The patch this binder has to cover mixes two kinds of chemistry. Greasy side chains, including a large aromatic one, sit beside polar side chains, acidic groups and exposed stretches of backbone that can hydrogen-bond. A binder must cover the grease without stranding the polar groups around it, and the two demands often pull a single position in opposite directions.

The target is a TlpA family protein disulfide reductase from Trueperella sp., and the sequence shown may be one domain of it. Proteins of this family have a thioredoxin-like fold and typically use a pair of cysteines to do redox chemistry. The binder is a nanobody. Every structure and every ranking described here was computed, and nothing was measured in a laboratory.

Target sequence: GDAPPPEVGQPAPEFSVLDIDGNPVVLDRLDGPTWLIFNATWCSACRAETPDIQAVQDARGDEFNLVSVWVNEPRDVVQGYVDRMGLDYVHVVDSTAEIASTYRTMGVPSHYFIDSDGVLQEIYVGGLSQAQMNEKLDALN

Starting nanobody sequence: QVQLQESGGGLVQAGGSLRLSCAASGSIPSDNSAGWYRQAPGKQREFVAISFDGVRYDAGSVKGRFTISRDNAKNTVYLQMNSLEPEDTAVYYCNVMTERAIYWGQGTQVTVSA

Backbone model:
């Protein structure tokens, strides 16, 4: 059976997986707020926002957990992109779109802002500017 | 909305070939990926092949034997499967992902007998 759809004000749907480096990612065990992103390497809007995501991570990464889920792509494709772009945050390869299905997220990029209690505070489908990223992260604190 | 319909599955002897087709209804934006996945009984669904932006990738377990291709005029994605082995027996699903949605077909059974 499917979990209920994600809803602002409710706990974020849980997942427990290995990231691209083989380290465990258990969503409800992350300390602090979480910025969860669903994207894809072929996606133009995803590629357009990626440098801004990295810049925000560089500037504020101590304030939150950044987890990127790469939807419906094989590990080798994602690894190559992550390496070429120098993306140094947590990356999860969701090659069969199981996590994306749990989150009912059918569009990329999609952004989920989760507070330190694991509660979804905002869901945004589409690309974000760096200013919007900062505004939404500020709202989590 | 896009609907996907797989065809071309069936029973084939080891060493044989099959070509799976996935016909898409409706218009697919050019910014997309198309792929094939498979699921054997009691196992998790696994990646087989994907194509986007003019490039192709396939899983190590099928590398060199399976080829994904597309015919945009027919709005169809193919999987050419050669040198089939009993371990390739599975339900094969096609998948198309756009910036706004992920579409899955209902699957087609491929059975490879020894």
């Amino acid at each position: 059976g499917d979990a209920p759809p994600p809803e602002v004000g409710q706990p974020a749907p849980e997942f427990s997986v290995l990231d691209i480096d083989g380290n465990p990612v258990v969503l409800d065990r992350l300390d602090g707020p979480t910025w969860l992103i669903f994207n894809a390497t072929w996606c133009s809007a995803c590629r357009a926002e990626t440098p801004d995501i990295q810049a925000v991570q560089d500037a504020r990464g101590d304030e939150f957990n950044l987890v990127s889920v790469w939807v419906n792509e094989p590990r080798d494709v994602v690894q190559g992109y992550v390496d070429r772009m120098g993306l140094d945050y947590v990356h999860v390869v969701d090659s069969t779109a199981e996590i994306a299905s749990t989150y009912r997220t059918m569009g990329v990029p999609s952004h989920y802002f989760i507070d330190s209690d694991g509660v979804l505070q905002e869901i945004y489908v589409g690309g974000l500017s760096q200013a919007q990223m900062n505004e939404k992260l500020d709202a989590l604190n | 909305q896009v609907q996907l319909q797989e065809s071309g599955g069936g029973l084939v002897q080891a060493g044989g070939s099959l070509r799976l087709s996935c016909a898409a209804s409706g218009s697919i934006p050019s910014d997309n990926s198309a792929g094939w996945y498979r699921q054997a009984p009691g196992k998790q669904r696994e990646f087989v092949a994907i194509s986007f932006d003019g490039v192709r990738y396939d899983a190590g377990s099928v590398k060199g034997r399976f080829t994904i291709s597309r015919d945009n005029a027919k709005n169809t994605v193919y999987l050419q499967m050669n040198s089939l082995e009993p371990e390739d027996t599975a339900v094969y699903y096609c998948n198309v992902m756009t910036e706004r949605a992920i579409y899955w077909g209902q699957g087609t059974q491929v059975t490879v007998s020894a």

Residues are numbered straight along each chain, not by an antibody scheme. On the target, W42, C43, S44 and A45 form the center of the site. V71, N72, E73 and P74 lie to one side with D76 and V77, while S95, T96 and the loop M106, G107 and V108 complete it. In the starting nanobody, D31 and S33 in CDR1 met W42, and D31 also hydrogen-bonded to S44. I50, F52 and Y57 in CDR2 covered P74 and V77, with F52 reaching W42 as well. CDR3 supplied N95, M97, E99 and A101, and the framework residue Y37 worked around N72, S95 and T96.

The first mutant carried R100T and I102V, both in CDR3. R100 made only light contact with the target's M106 and G107, and I102 grazed V71, A100, T105 and M106. The pair ranked lower than the starting design, which stayed the best design so far. The model gave no reliable placement for the new side chains, so their contacts can't be read. Both replacements are shorter than the originals, and lost reach may be part of the problem.

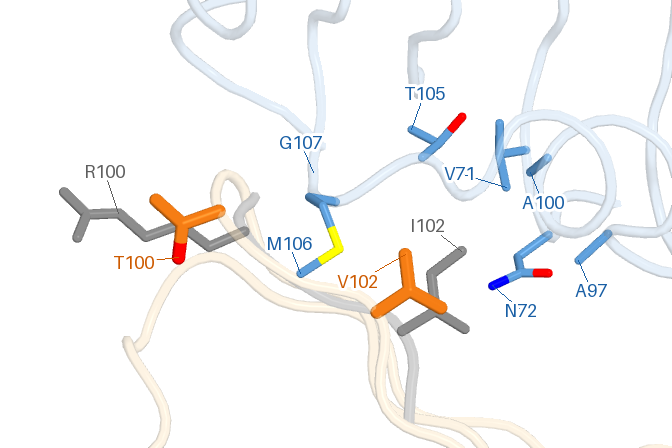
R100T and I102V near the target's V71, N72, A97, A100, T105, M106 and G107, with the old side chains in gray, the new ones in orange and the target's residues in blue. Dashes in these pictures mark polar contacts in a single prediction; the text goes by what most predictions agree on, which may be fewer bonds.

Next came N95D, a single replacement in CDR3. N95 hydrogen-bonded to the target's N72, and aspartate has nearly the same size and shape but carries a negative charge. The mutant was predicted to be harmful, and the starting design was kept. Its binding pose was too uncertain to show what D95 touched. With so little change in size, the added charge is the likeliest culprit.

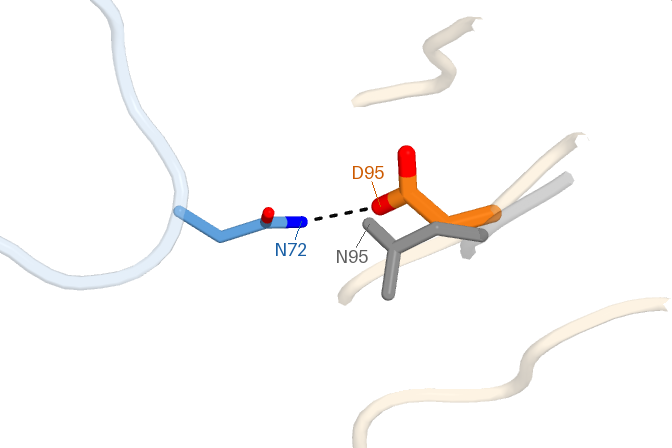
N95D beside the target's N72.

The third mutant combined N32W in CDR1 with Y57L in CDR2. N32 made slight contact with W42, while Y57 lay against P74 and V77. This pair was expected to hurt, so the starting design remained the reference. No trustworthy set of new contacts emerged, and the two effects can't be separated. One plausible cost is the aromatic ring of Y57, which leucine can't replace.

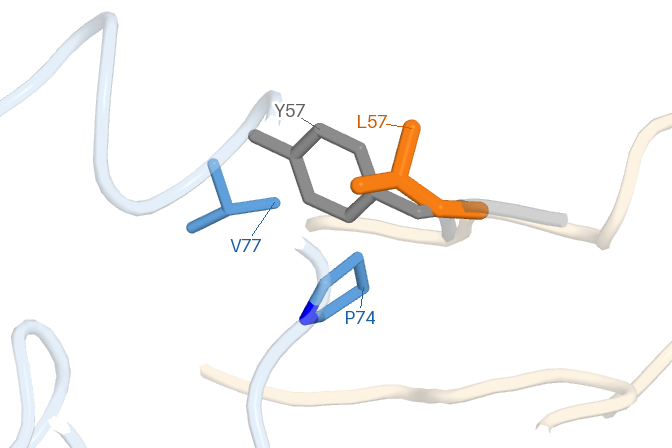
Y57L beside the target's P74 and V77.

N95 was changed again in the fourth mutant, this time to arginine, together with A101L. N95 still had its hydrogen bond to N72, and A101 was joined to M106 through a bond between the two backbones. The mutant ranked lower, and the starting design was retained. The new side chains couldn't be placed with confidence. Arginine is much larger than asparagine as well as charged, which may be too much for the space facing N72, though A101L could share the blame.

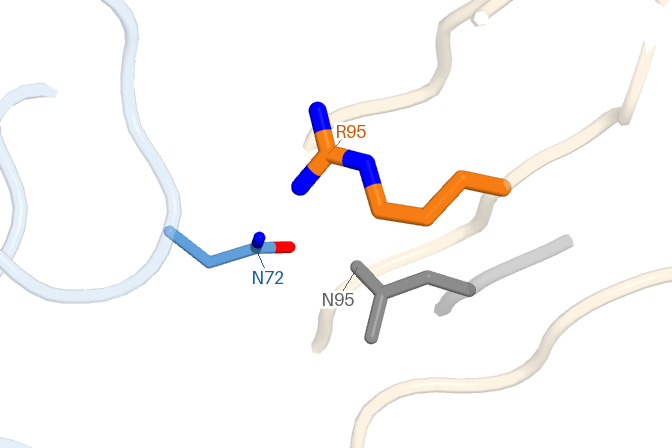
N95R beside the target's N72.

The fifth mutant joined D31N in CDR1 to Y57H in CDR2. D31 packed against W42 and hydrogen-bonded to both the side chain and the backbone of S44; Y57 covered P74 and V77. The double mutant ranked far higher than the starting design and became the best design so far. N31 kept all of D31's contacts and added a hydrogen bond to the backbone of W42. H57 held V77 but lost P74, while Y37 gained a bond to the backbone of N72 and gave up its packing on N72 and S95. Asparagine's neutral amide seems to suit this polar, backbone-rich spot, but the pair was never split, so H57 may deserve some of the credit.

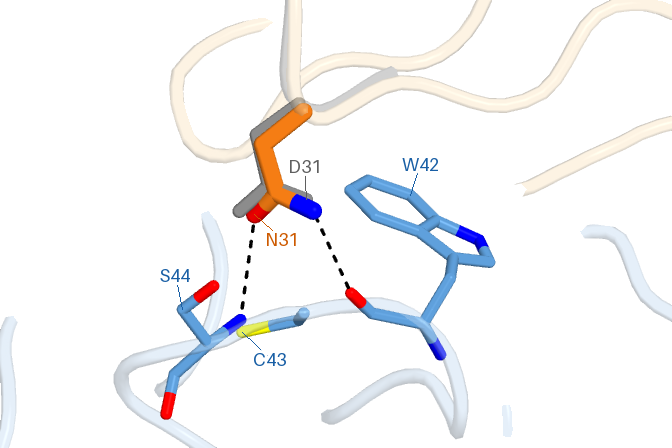
D31N beside the target's W42, C43 and S44.

On that new background, N95T was tried alone. N95 was still hydrogen-bonded to N72. The replacement was predicted to be helpful, and T95 was carried forward. The bond to N72 survived the change. Elsewhere, Y37 packed on S95 again and W104 settled against T96, although Y37 lost its bond to the backbone of N72. Threonine is small, neutral and still able to hydrogen-bond, which may be what this position needs.

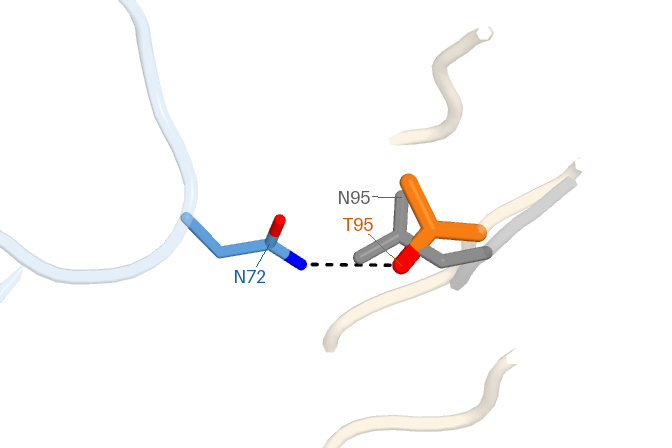
N95T beside the target's N72.

The seventh mutant put asparagine back with T95N and added R100L. T95 held the hydrogen bond to N72, and R100 lightly touched M106 and G107. This combination ranked far lower, so T95 and R100 both stayed. N95 bonded to N72 once more and L100 grazed the same two residues as before. Y37 even gained hydrogen bonds to N72, at the price of W104's packing on T96. Undoing N95T would be expected to cost something, but the contacts don't account for so large a drop.

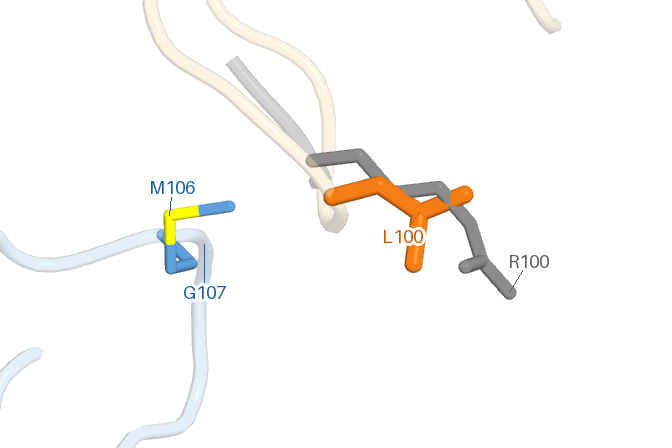
R100L beside the target's M106 and G107.

M97V and R100Y were then tested together. M97 was among the busiest CDR3 residues, packing on W42, V71, N72 and V108, while R100 still had only its light touch on M106 and G107. The mutant was predicted to be strongly harmful and was set aside. Its modelled pose was not dependable enough to list contacts. Valine is shorter than methionine and probably can't span the same four residues, though R100Y may have contributed.

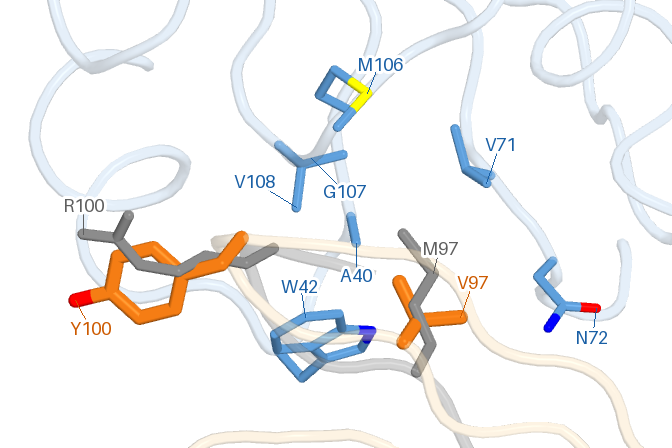
M97V and R100Y near the target's A40, W42, V71, N72, M106, G107 and V108.

The ninth mutant paired I50E in CDR2 with A101R in CDR3. I50 packed on E73 and P74, and A101 kept its backbone link to M106. The pair ranked far lower, leaving the best design so far untouched. Where the new side chains would sit remained unclear. Glutamate at position 50 would bring a negative charge close to the target's own E73, and repulsion there is a reasonable suspect.

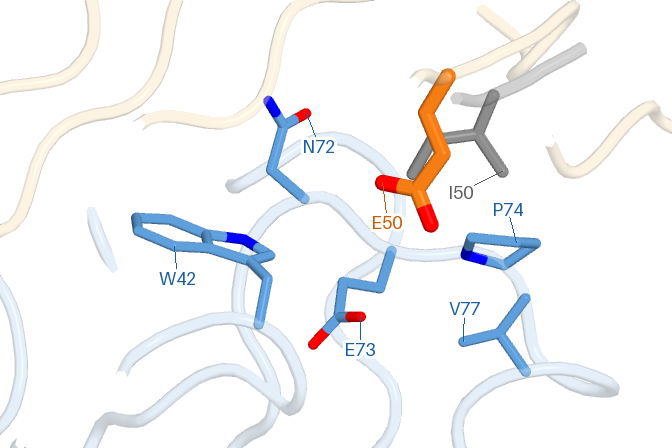
I50E near the target's W42, N72, E73, P74 and V77.

Position 50 changed again in a mutant with N31F and I50L. N31 hydrogen-bonded to S44 and to the backbones of W42 and S44 while packing on W42, and I50 covered E73 and P74. Together the replacements were expected to hurt badly, and neither was kept. The prediction offered no firm view of the new interface. Phenylalanine can stack on grease, but its side chain can't form the hydrogen bonds that N31 made.

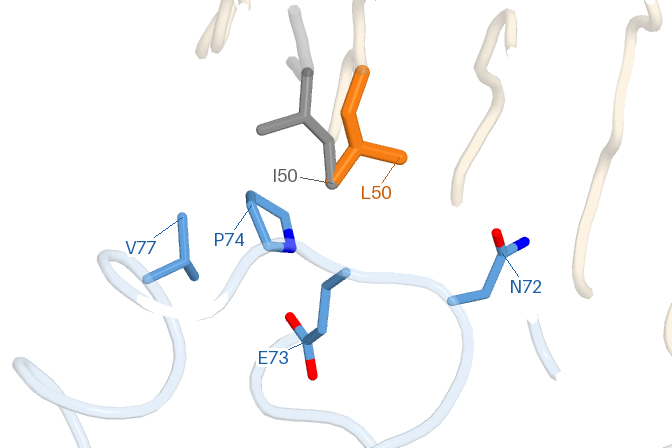
I50L near the target's N72, E73, P74 and V77.

I102F was a single replacement in CDR3. I102 brushed against V71, N72 and A97 without firm packing. The mutant ranked far lower, so I102 stayed. This time the contacts were readable: F102 packed on V71, T105, G107 and V108, and Y37 gained a hydrogen bond to N72. In exchange, N31 lost its bonds to the backbones of W42 and S44, and S33 lost its bond to W42. The bulky ring probably bought its own contacts by disturbing those in CDR1.

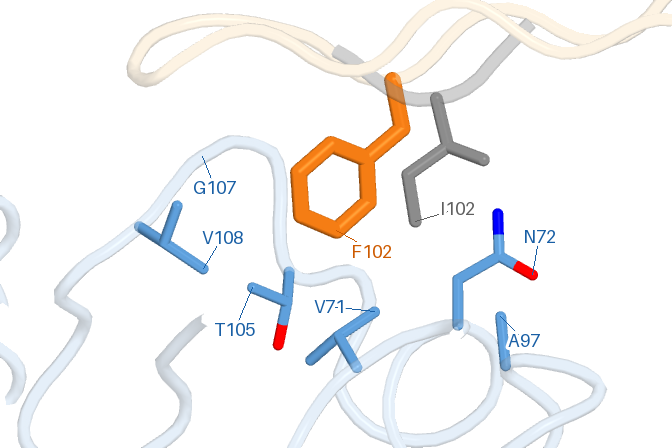
I102F near the target's V71, N72, A97, T105, G107 and V108.

Two lightly engaged residues were replaced next, with N32L in CDR1 and T98D in CDR3. N32 touched W42, and T98 touched W42 and V108. The mutant was predicted to be very harmful and was not carried forward. No dependable contacts could be assigned to L32 or D98. A negative charge facing W42 and V108 would be poorly matched, but the pair doesn't show which replacement did the damage.

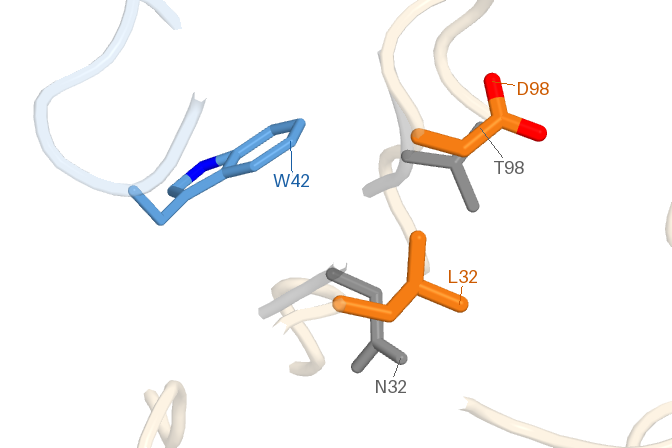
N32L and T98D beside the target's W42.

The thirteenth mutant combined E99M and I102L, both in CDR3. E99 packed on C43 and V108, hydrogen-bonded to the backbones of S44 and A45, and shared a backbone-to-backbone bond with V108. I102 had only light contact with V71, N72 and A97. The pair ranked higher and became the best design so far. M99 gave up the side-chain hydrogen bonds but kept the backbone link, and packed on A45 as well as C43 and V108. L102 packed on N72, and Y37 gained a hydrogen bond there. An uncharged, greasy side chain may suit A45 and V108 better than glutamate does, though the gain belongs to the pair.

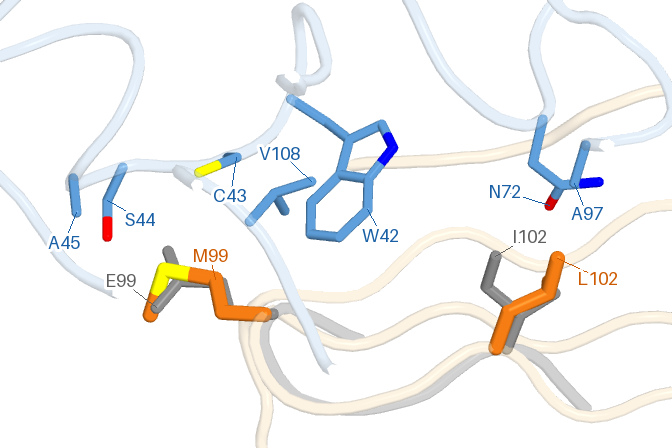
E99M and I102L near the target's W42, C43, S44, A45, N72, A97 and V108.

R100Y returned in the next mutant, now beside L102N. R100 still lightly touched M106 and G107, and L102 packed on N72. The combination ranked far lower, and M99 and L102 were both retained in the best design so far. The new arrangement was too uncertain to interpret. Asparagine gives up leucine's greasy bulk, which may matter at 102, but R100Y is an equally open suspect.

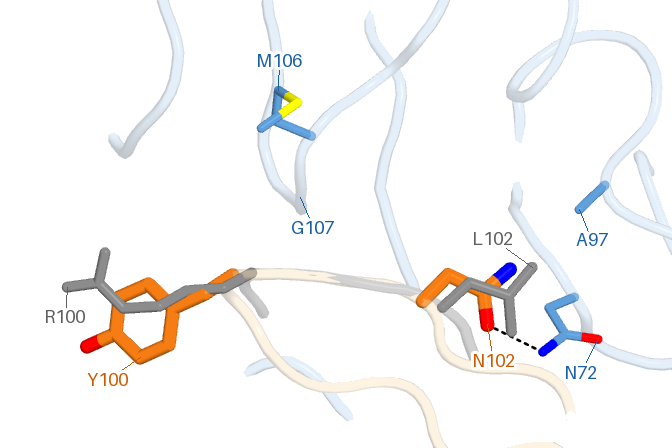
R100Y and L102N near the target's N72, A97, M106 and G107.

CDR1 was revisited with N31Y and S33T. N31 kept its hydrogen bonds to S44 and to the backbones of W42 and S44, along with its packing on W42; S33 both packed on W42 and hydrogen-bonded to it. The mutant was expected to be severely harmful, and N31 and S33 stayed. No secure new contacts could be seen. Tyrosine can hydrogen-bond, so its much greater size is the likelier difficulty at position 31.

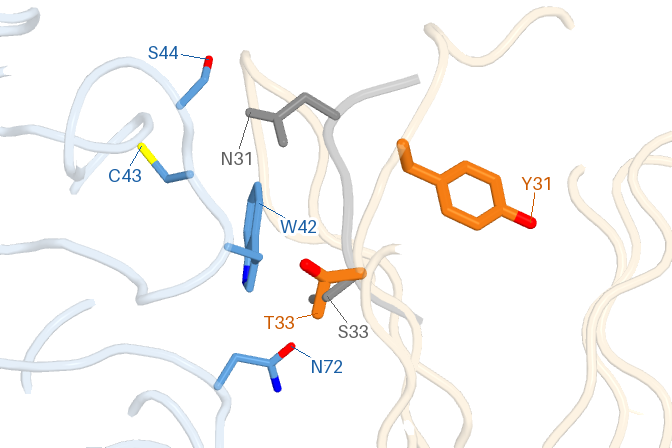
N31Y and S33T near the target's W42, C43, S44 and N72, with the mutant laid onto the earlier design's pose.

I50F tested a larger greasy side chain in CDR2 on its own. I50 packed on E73 and P74. The replacement ranked far lower, and I50 was kept. F50 still covered E73 and P74 and also reached V77, but F52 lost its packing on V77 and H57 lost D76. The larger ring appears to have crowded its neighbors, gaining one contact while costing two.

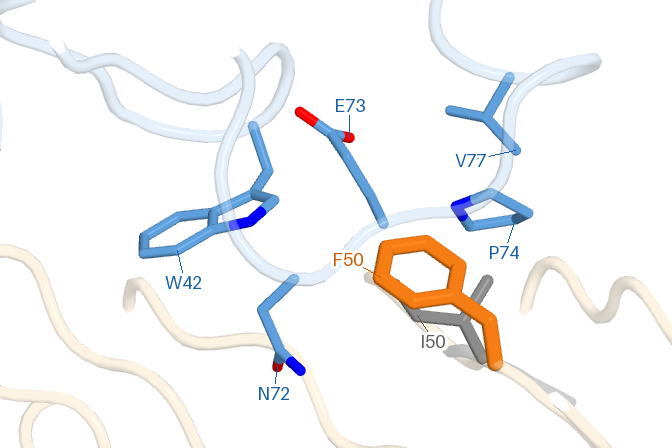
I50F near the target's W42, N72, E73, P74 and V77.

The last mutant restored glutamate with M99E and added R100P. M99 packed on C43, A45 and V108 and kept its backbone link to V108, while R100 barely reached M106 and G107. It was predicted to be highly harmful and was rejected. E99 regained a hydrogen bond to the backbone of S44 and packed on W42 and C43, but A45 and V108 lost their side-chain packing. N31 also lost its bond to the backbone of S44, and M97 its packing on N72. A charge in this largely greasy pocket may cost more than its hydrogen bond returns, though R100P clouds the verdict.

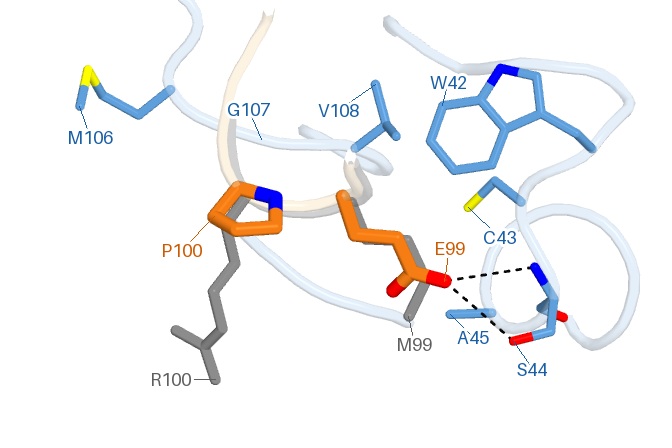
M99E and R100P near the target's W42, C43, S44, A45, M106, G107 and V108.

The best design overall was therefore the thirteenth mutant, which differs from the start by D31N, Y57H, N95T, E99M and I102L and is predicted to rank far above it.

Final nanobody sequence: QVQLQESGGGLVQAGGSLRLSCAASGSIPSNNSAGWYRQAPGKQREFVAISFDGVRHDAGSVKGRFTISRDNAKNTVYLQMNSLEPEDTAVYYCTVMTMRALYWGQGTQVTVSA

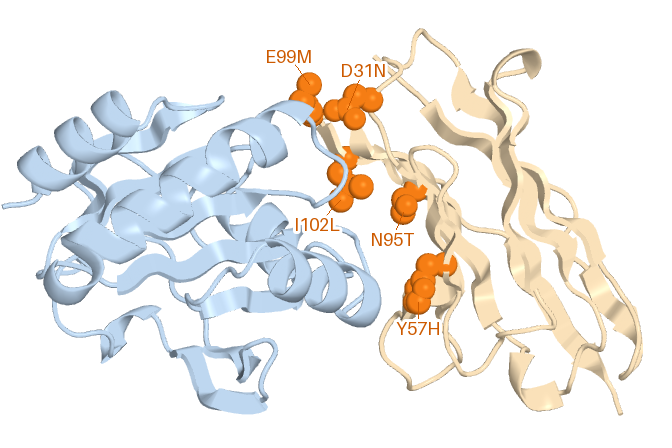
The whole final complex, with the target in pale blue, the nanobody in pale orange and the side chains that differ from the start as orange spheres.

What do the predictions favor against this target? Around W42 and S44, they favor a small, polar, neutral side chain at position 31, where asparagine hydrogen-bonds and packs at once; the large aromatics tried there fared badly, though always with a partner. S33 adds a hydrogen bond to W42. In the center, M97 and M99 spread flexible, greasy side chains over W42, V71, A45 and V108, and shortening the first or charging the second is best avoided.

Facing P74, isoleucine at position 50 looks closely matched: phenylalanine alone was harmful, and leucine and glutamate failed in company. F52 and H57 cover V77 beside it. Near N72, position 95 favors threonine over asparagine, while charged side chains did poorly. The final model no longer lists a T95 bond to N72, so that bond may not be the whole reason. Position 102 favors a mid-sized greasy residue such as leucine, and phenylalanine was too much. R100 touches little, yet every mutant that replaced it ranked lower, always alongside another change, so leaving it alone is the cautious choice.